Biochemist: The target is ribonuclease P protein component 1 from the TACK group.

Target sequence: MIKTFVSTIGSRMKIIWSPNKSQIGIEGVIIDDTKNTLVIMDDKGAIYRIGKKGCLFEIKIGNKILKVSGDDLLGDYVRRLEKI

Starting nanobody, numbered sequentially along the chain: QVQLVESGGGLVQAGASLRLSCAASGSINPGGINAFGWYRQAPGKQRELVAAIVTGTGVTNYADSVKGRFTISRDRAKNMVYLQMNSLKPEDTAVYYCNFVEVTEDSQEESWGQGTQVTVSS

Backbone model:
Amino acid sequence: MIKTFVSTIGSRMKIIWSPNKSQIGIEGVIIDDTKNTLVIMDDKGAIYRIGKKGCLFEIKIGNKILKVSGDDLLGDYVRRLEKI
Amino acid sequence: QVQLVESGGGLVQAGASLRLSCAASGSINPGGINAFGWYRQAPGKQRELVAAIVTGTGVTNYADSVKGRFTISRDRAKNMVYLQMNSLKPEDTAVYYCNFVEVTEDSQEESWGQGTQVTVSS
Repeated sequence: MIKTFVSTIGSRMKIIWSPNKSQIGIEGVIIDDTKNTLVIMDDKGAIYRIGKKGCLFEIKIGNKILKVSGDDLLGDYVRRLEKI
Repeated sequence: QVQLVESGGGLVQAGASLRLSCAASGSINPGGINAFGWYRQAPGKQRELVAAIVTGTGVTNYADSVKGRFTISRDRAKNMVYLQMNSLKPEDTAVYYCNFVEVTEDSQEESWGQGTQVTVSS
């Protein structure tokens, strides 16, 4: 099964669902994309490390908003690009 | 630790431009995410984020009130961070602070400059 790559770093995102309910609704710009996490900065400058597994995100790509499973984003950005 | 020194503040007329500079020095913890930011605080108000830039990726984040007017940038060779402020308004009057944030798996560490005053007269 082929997973579609989603460009993450620099995009705005919102947490729609998380195993950690305190994270639901957190919103900001994606500043890093590691193996197991997305790192975001909100509009107040606060930085959050968000585990990908079990989460559902809305990510703005261009003018479109996509619902993206955190499980589909596992592996850091560089490593995902290197998989062939 | 990182030390930050701001400069470039002053008194200007509404509609003018001004460029703030932040000289950074010191050591950075390895293995983290690093960002420079500009914050401002007007009398009687809370300190607010103006702009931030992530050192590794170059991703920027701007407050809605300054989008299209202010630009954050970085000169790695000179270890400088800038805030270009165009179309200044009286509402931009504040003390502007440079900030540096290091985020590791275990912690967040912040360093702050002393601030530089920006006053915009109508």

All structures and outcomes here are computed, and none has been tested experimentally.

What does Thr57Leu do in the nanobody's CDR2?

Structural biologist: Computed binding goes down. Leucine rests against the target's Ile9, as threonine does, so that contact does not explain the drop. The starting sequence remains our working design.

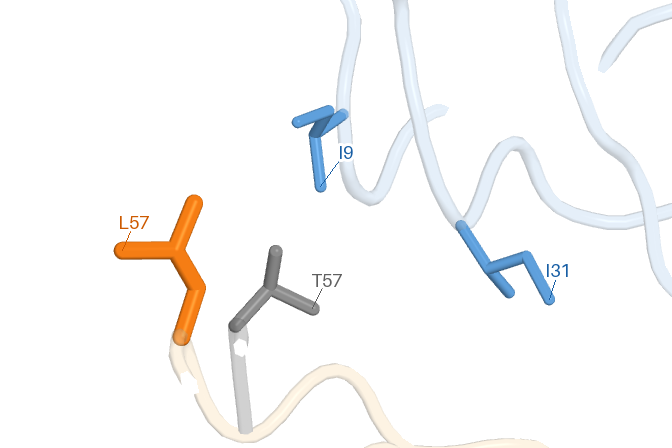
Thr57Leu near target Ile9 and Ile31, with the old side chain in gray, the new one in orange and target residues in blue. These views use one predicted model apiece and draw its polar contacts as dashes; the text goes by what most predictions agree on, which may be fewer bonds.

Biochemist: What about Ile33Ala/Asn61Asp, in CDR1 and CDR2?

Structural biologist: That mutant is predicted to bind far worse. In the working design, Ile33 lies against target Asp32 and Val39, while Asn61 touches target Val29 and Met41 and hydrogen-bonds to the Asp42 backbone. The mutant cannot be placed reliably. Lost nonpolar bulk or a new negative charge near the target's aspartates could be responsible, but the swaps cannot be separated.

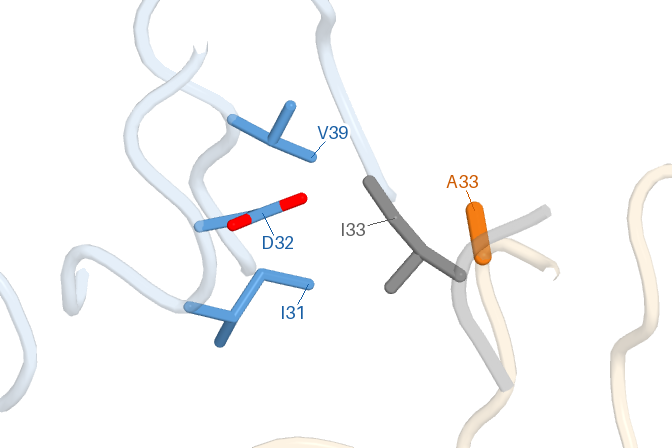
Ile33Ala, overlaid on the earlier design's pose, with target Ile31, Asp32 and Val39.

Biochemist: And Val103Arg, in CDR3?

Structural biologist: We expect a weaker binder. Both side chains meet the target's Ile47, but arginine finds no partner for its charge. A compact nonpolar residue probably suits that spot better, especially with the target's positive Arg49 nearby.

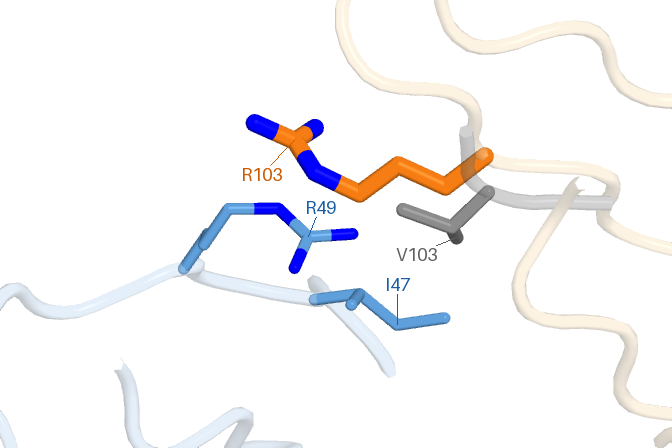
Val103Arg with target Ile47 and Arg49.

Biochemist: How does Pro30Tyr fare in CDR1?

Structural biologist: Predicted binding is essentially unchanged. Neither proline nor tyrosine makes lasting contact with the target, so the aromatic ring adds no packing. Pro30 stays.

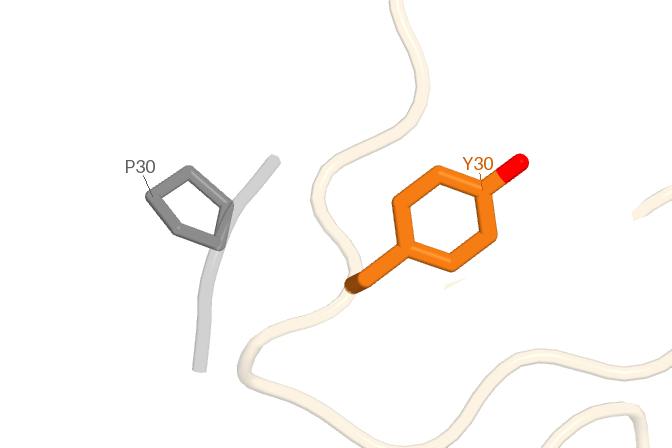
Pro30Tyr, with the old binder overlaid on the new pose and no target residue close enough to draw.

Biochemist: And next door, Gly31Ile?

Structural biologist: Computed binding stays about level. The position has no consistent contact with the target before or after, so the added hydrophobic group has nothing to settle against. We keep glycine.

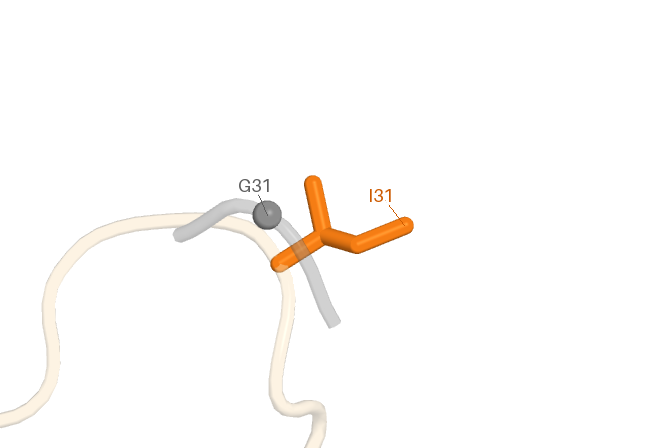
Gly31Ile, with no target residue near enough to show.

Biochemist: What happens with Thr57Gln?

Structural biologist: Predicted binding is reduced. The longer, polar glutamine only grazes target Ile9, where threonine sits against it. That may contribute, but leucine keeps the contact and also falls short, so touching Ile9 is not enough.

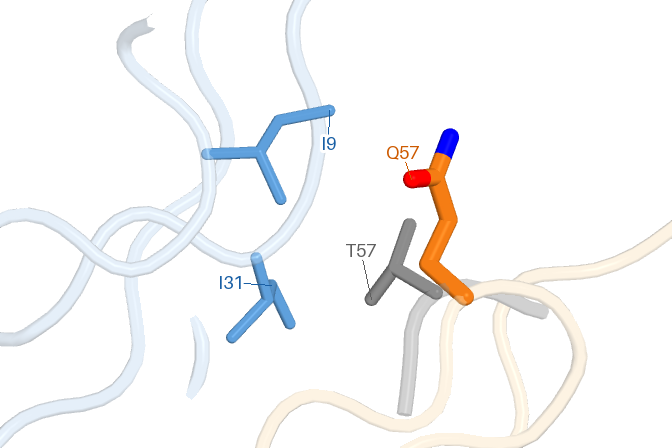
Thr57Gln beside target Ile9 and Ile31.

Biochemist: What about Val59Phe, also in CDR2?

Structural biologist: Computed binding goes down sharply. Valine nestles against the target's Ile9, Gly10 and Ile31, and with phenylalanine no dependable binding arrangement emerges. Both are hydrophobic, so the likely problem is a ring too large for the space.

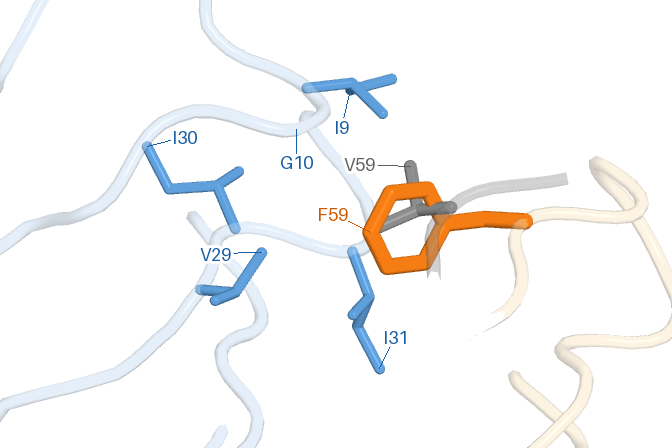
Val59Phe with target Ile9, Gly10, Val29, Ile30 and Ile31.

Biochemist: And Ala52Pro, in the same CDR?

Structural biologist: It is expected to be a much weaker binder. Alanine's methyl group touches target Met41, whereas the proline mutant's position on the target is uncertain. Proline restricts the backbone and removes its amide hydrogen, which may distort this part of CDR2.

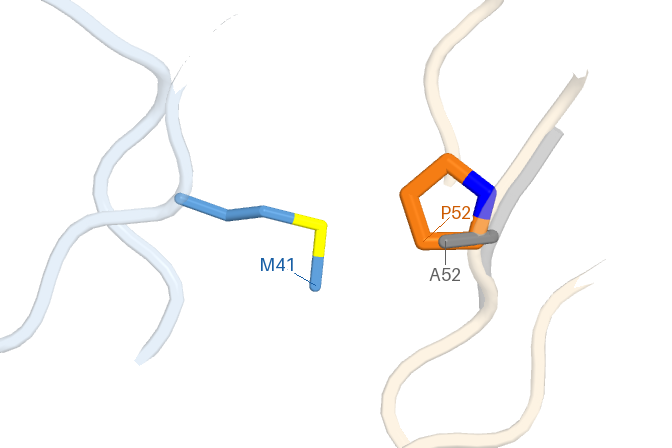
Ala52Pro, overlaid on the earlier design's pose, with target Met41.

Biochemist: What does the CDR2 pair Gly56Arg/Asn61Val do?

Structural biologist: Predicted binding is improved. Gly56 has no regular partner, but arginine forms a salt bridge with target Asp32. Val61 gives up asparagine's hydrogen bond to the target's Asp42 backbone and keeps the contacts with Val29 and Met41, nonpolar neighbors that should suit it. Either swap or both could supply the gain. This becomes the working design.

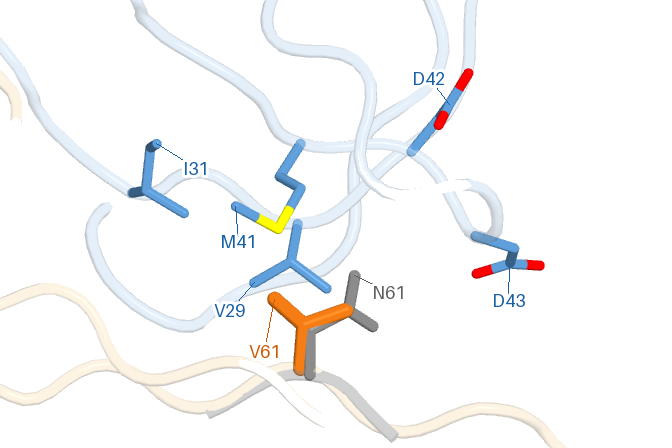
The Asn61Val swap with target Val29, Ile31, Met41, Asp42 and Asp43.

Biochemist: On that background, how does Ala35Val do in CDR1?

Structural biologist: It is predicted to bind better. Alanine only brushes target Met41, while valine sits firmly against it, probably filling spare room. Elsewhere, the nanobody's Gln108 gains a hydrogen bond to the target's Ile47 backbone, and its Thr57 loses one to the Ile31 backbone. Val35 joins the working design.

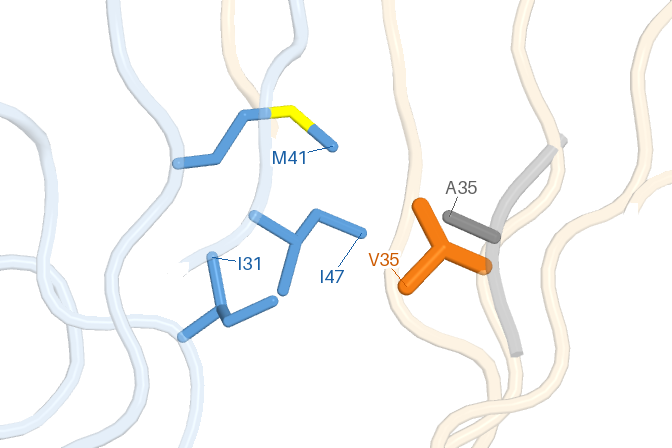
Ala35Val with target Ile31, Met41 and Ile47.

Biochemist: What about Val59Gly?

Structural biologist: Predicted binding is greatly reduced. In this background valine contacts target Ile9 and Gly10, and glycine has no side chain to maintain that. Together with phenylalanine, this suggests the site needs filling, but only by something modest in size.

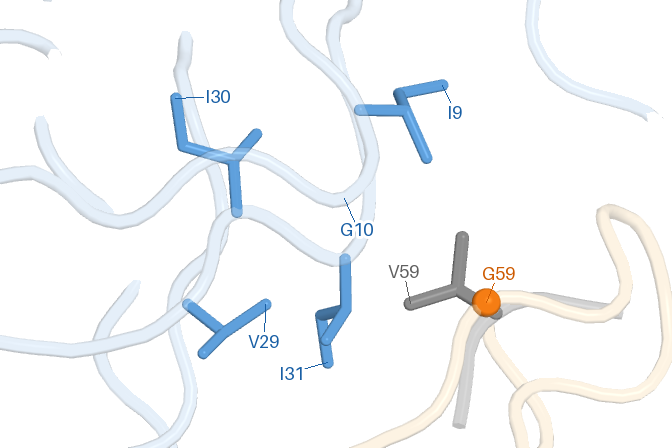
Val59Gly with target Ile9, Gly10, Val29, Ile30 and Ile31.

Biochemist: And Glu105Asp, in CDR3?

Structural biologist: Computed binding hardly moves. Glutamate just skims the target's Arg49, and the shorter aspartate forms a salt bridge with it. Perhaps the attraction only repays the cost of drawing the charges away from water. Glu105 stays.

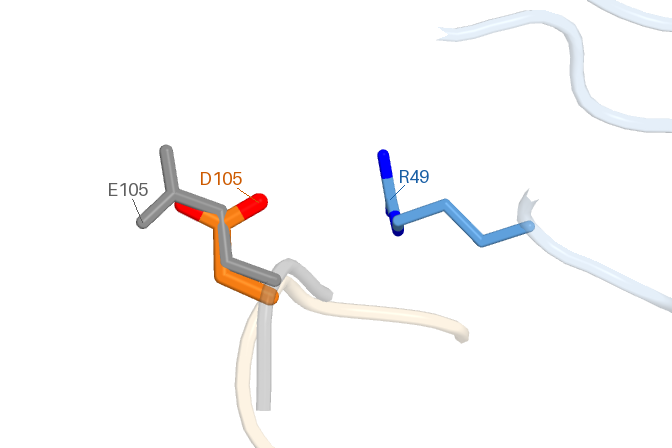
Glu105Asp with target Arg49.

Biochemist: How about its neighbor, Thr104Asp?

Structural biologist: Predicted binding is about the same. Thr104 uses its backbone to hydrogen-bond to target Arg49, while aspartate makes only glancing contact there. Neither that bond nor a nearby negative charge seems decisive, and we keep threonine.

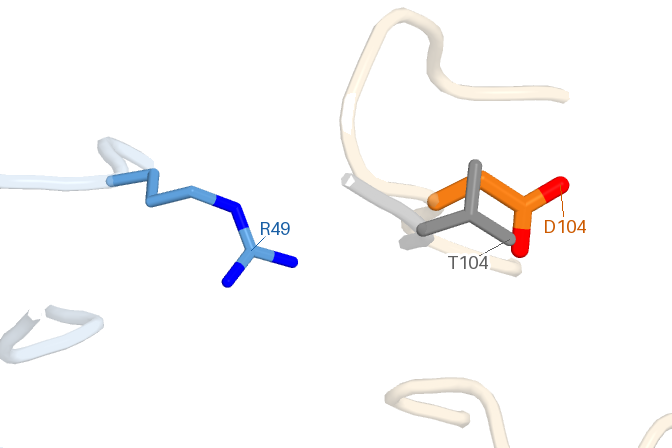
Thr104Asp with target Arg49.

Biochemist: What does Val35Gln do?

Structural biologist: The mutant is predicted to bind much worse. Glutamine still touches target Met41, and the nanobody's Val59 picks up target Ile31, but Gln108 loses its hydrogen bond to the target's Ile47 backbone. A longer side chain ending in a polar amide probably fits poorly among these nonpolar residues.

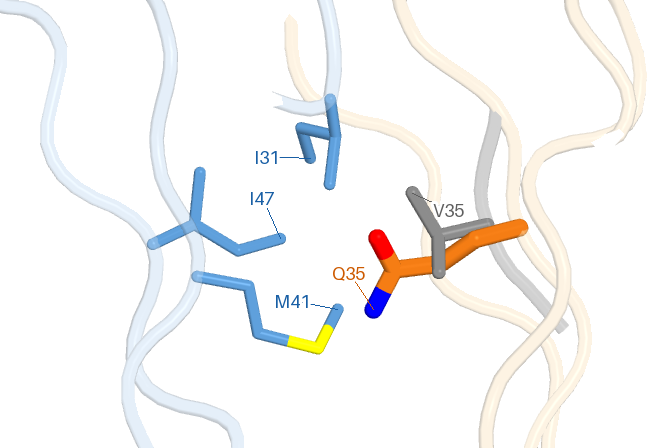
Val35Gln with target Ile31, Met41 and Ile47.

Biochemist: And Val54Ala, in CDR2?

Structural biologist: Computed binding goes up. Alanine keeps only a light touch on target Ile31, where valine presses against it. However, the nanobody's Thr57 regains its hydrogen bond to the Ile31 backbone and meets target Asp32, while Val35 reaches target Ile47. Less bulk may let these neighbors settle closer. Ala54 enters the working design.

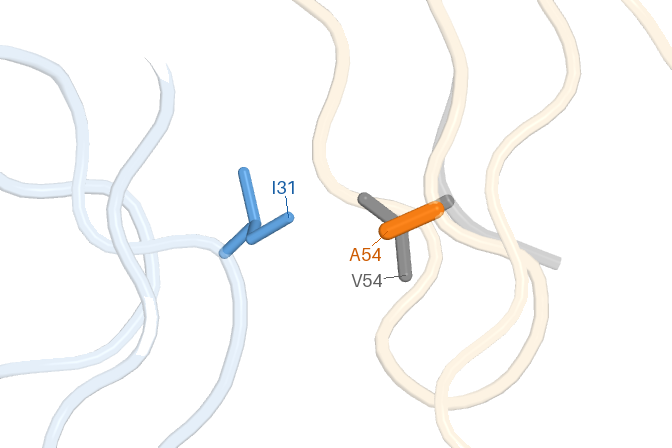
Val54Ala with target Ile31.

Biochemist: How does Gly32Ala fare in CDR1?

Structural biologist: Predicted binding shows no real change. Neither residue holds a contact with the target. The nanobody's Val103 now also leans on target Arg49, without evident benefit, so Gly32 stays.

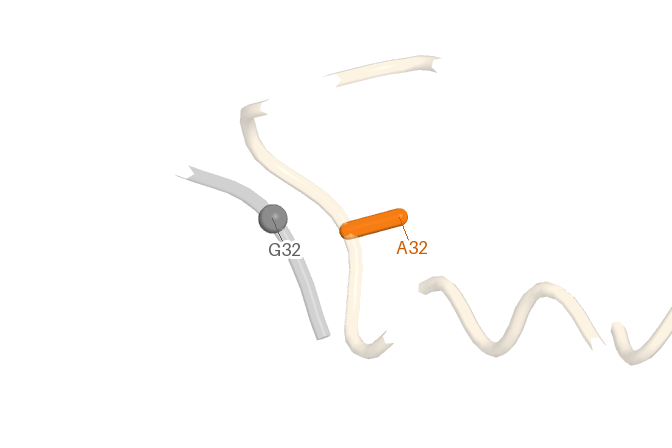
Gly32Ala, with no target residue close enough to draw.

Biochemist: And Ile33Val beside it?

Structural biologist: It is expected to bind about as well. Isoleucine here rests on target Val39, and valine keeps that contact while also touching Asp32. Either branched, nonpolar side chain appears adequate. We retain isoleucine.

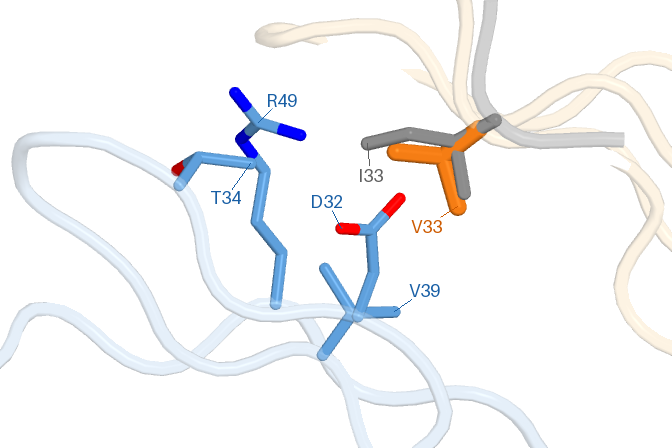
Ile33Val with target Asp32, Thr34, Val39 and Arg49.

Biochemist: What happens with Thr57Arg?

Structural biologist: Computed binding holds roughly steady. Threonine now contacts target Ile9, Ile31 and Asp32 and hydrogen-bonds to the Ile31 backbone. Arginine leaves Ile31 but keeps the others, reaches target Tyr77, forms a salt bridge with Asp32 and hydrogen-bonds to the Asp33 backbone. Meanwhile, the nanobody's Leu49 loses target Gly45, and its Val59 loses Ile9. The gains and losses may cancel, and Thr57 stays.

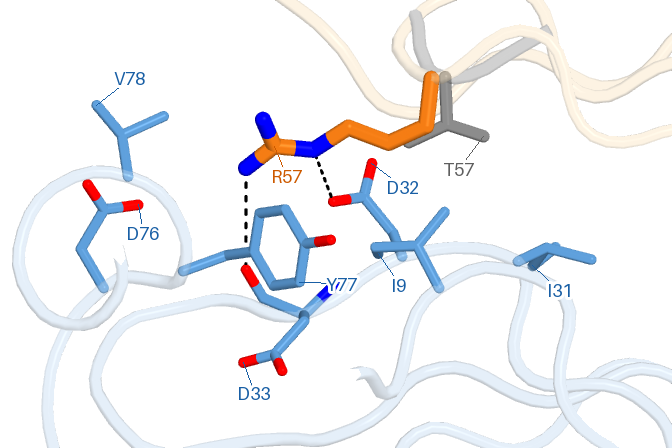
Thr57Arg with target Ile9, Ile31, Asp32, Asp33 and Tyr77.

Biochemist: What does Glu105Asp do now that Ala54 is in place?

Structural biologist: Again, predicted binding is practically unchanged. Aspartate turns glutamate's faint contact with target Arg49 into a salt bridge, with no clear advantage in either background. We keep glutamate.

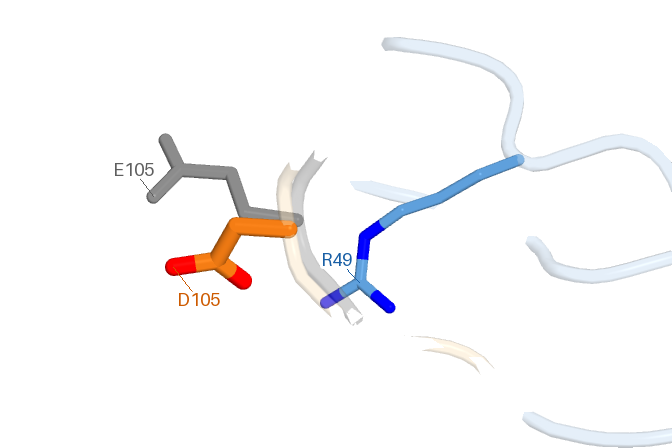
Glu105Asp in the Ala54 background, with target Arg49.

Biochemist: Which design comes out best overall?

Structural biologist: The one carrying Ala35Val/Val54Ala/Gly56Arg/Asn61Val. It is predicted to bind far better than the start, and its interface is modelled with confidence.

Its sequence: QVQLVESGGGLVQAGASLRLSCAASGSINPGGINVFGWYRQAPGKQRELVAAIATRTGVTVYADSVKGRFTISRDRAKNMVYLQMNSLKPEDTAVYYCNFVEVTEDSQEESWGQGTQVTVSS

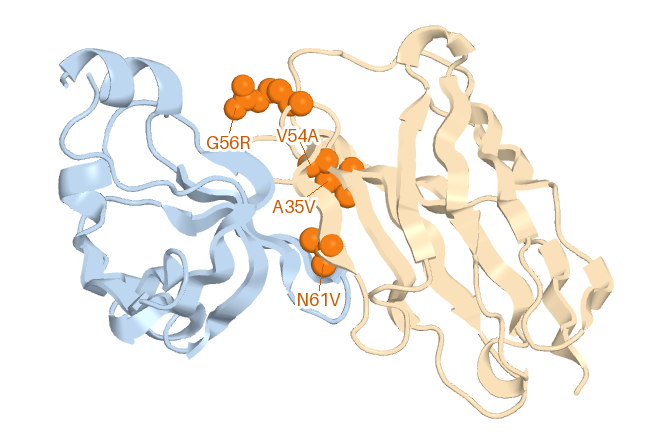
The whole final complex, with the target in pale blue, the nanobody in pale orange and side chains that differ from the start as orange spheres.

Biochemist: So what does this target want from a binder?

Structural biologist: The predictions favor compact nonpolar side chains against its largely hydrophobic strands. The nanobody's Val59 covers target Ile9, Gly10 and Ile31, and Ala52 and Val61 meet Met41, with Val61 also touching Val29. Target Ile47 receives Val35, Val101 and Val103, while target Val39 accepts isoleucine or valine at binder position 33. Framework Leu49 adds contact with target Lys44 and Gly45. Size matters in both directions: valine is preferred over alanine at 35, but alanine over valine at 54.

Polar groups complete the modelled interface. The nanobody's Thr57 and Gln108 hydrogen-bond to the target backbone at Ile31 and Ile47, respectively, and Arg56 pairs with target Asp32, although its benefit is never separated from Val61's.

In the binder, the predictions argue against glycine or phenylalanine at 59, proline at 52, glutamine at 35, arginine at 103, leucine or glutamine at 57, and the Ile33Ala/Asn61Asp pair. They show little return from the swaps at 30 to 32, which make no lasting target contact, or from extra salt bridges at 57 and 105. What they favor most is a close fit to the target's nonpolar surface, without crowding it.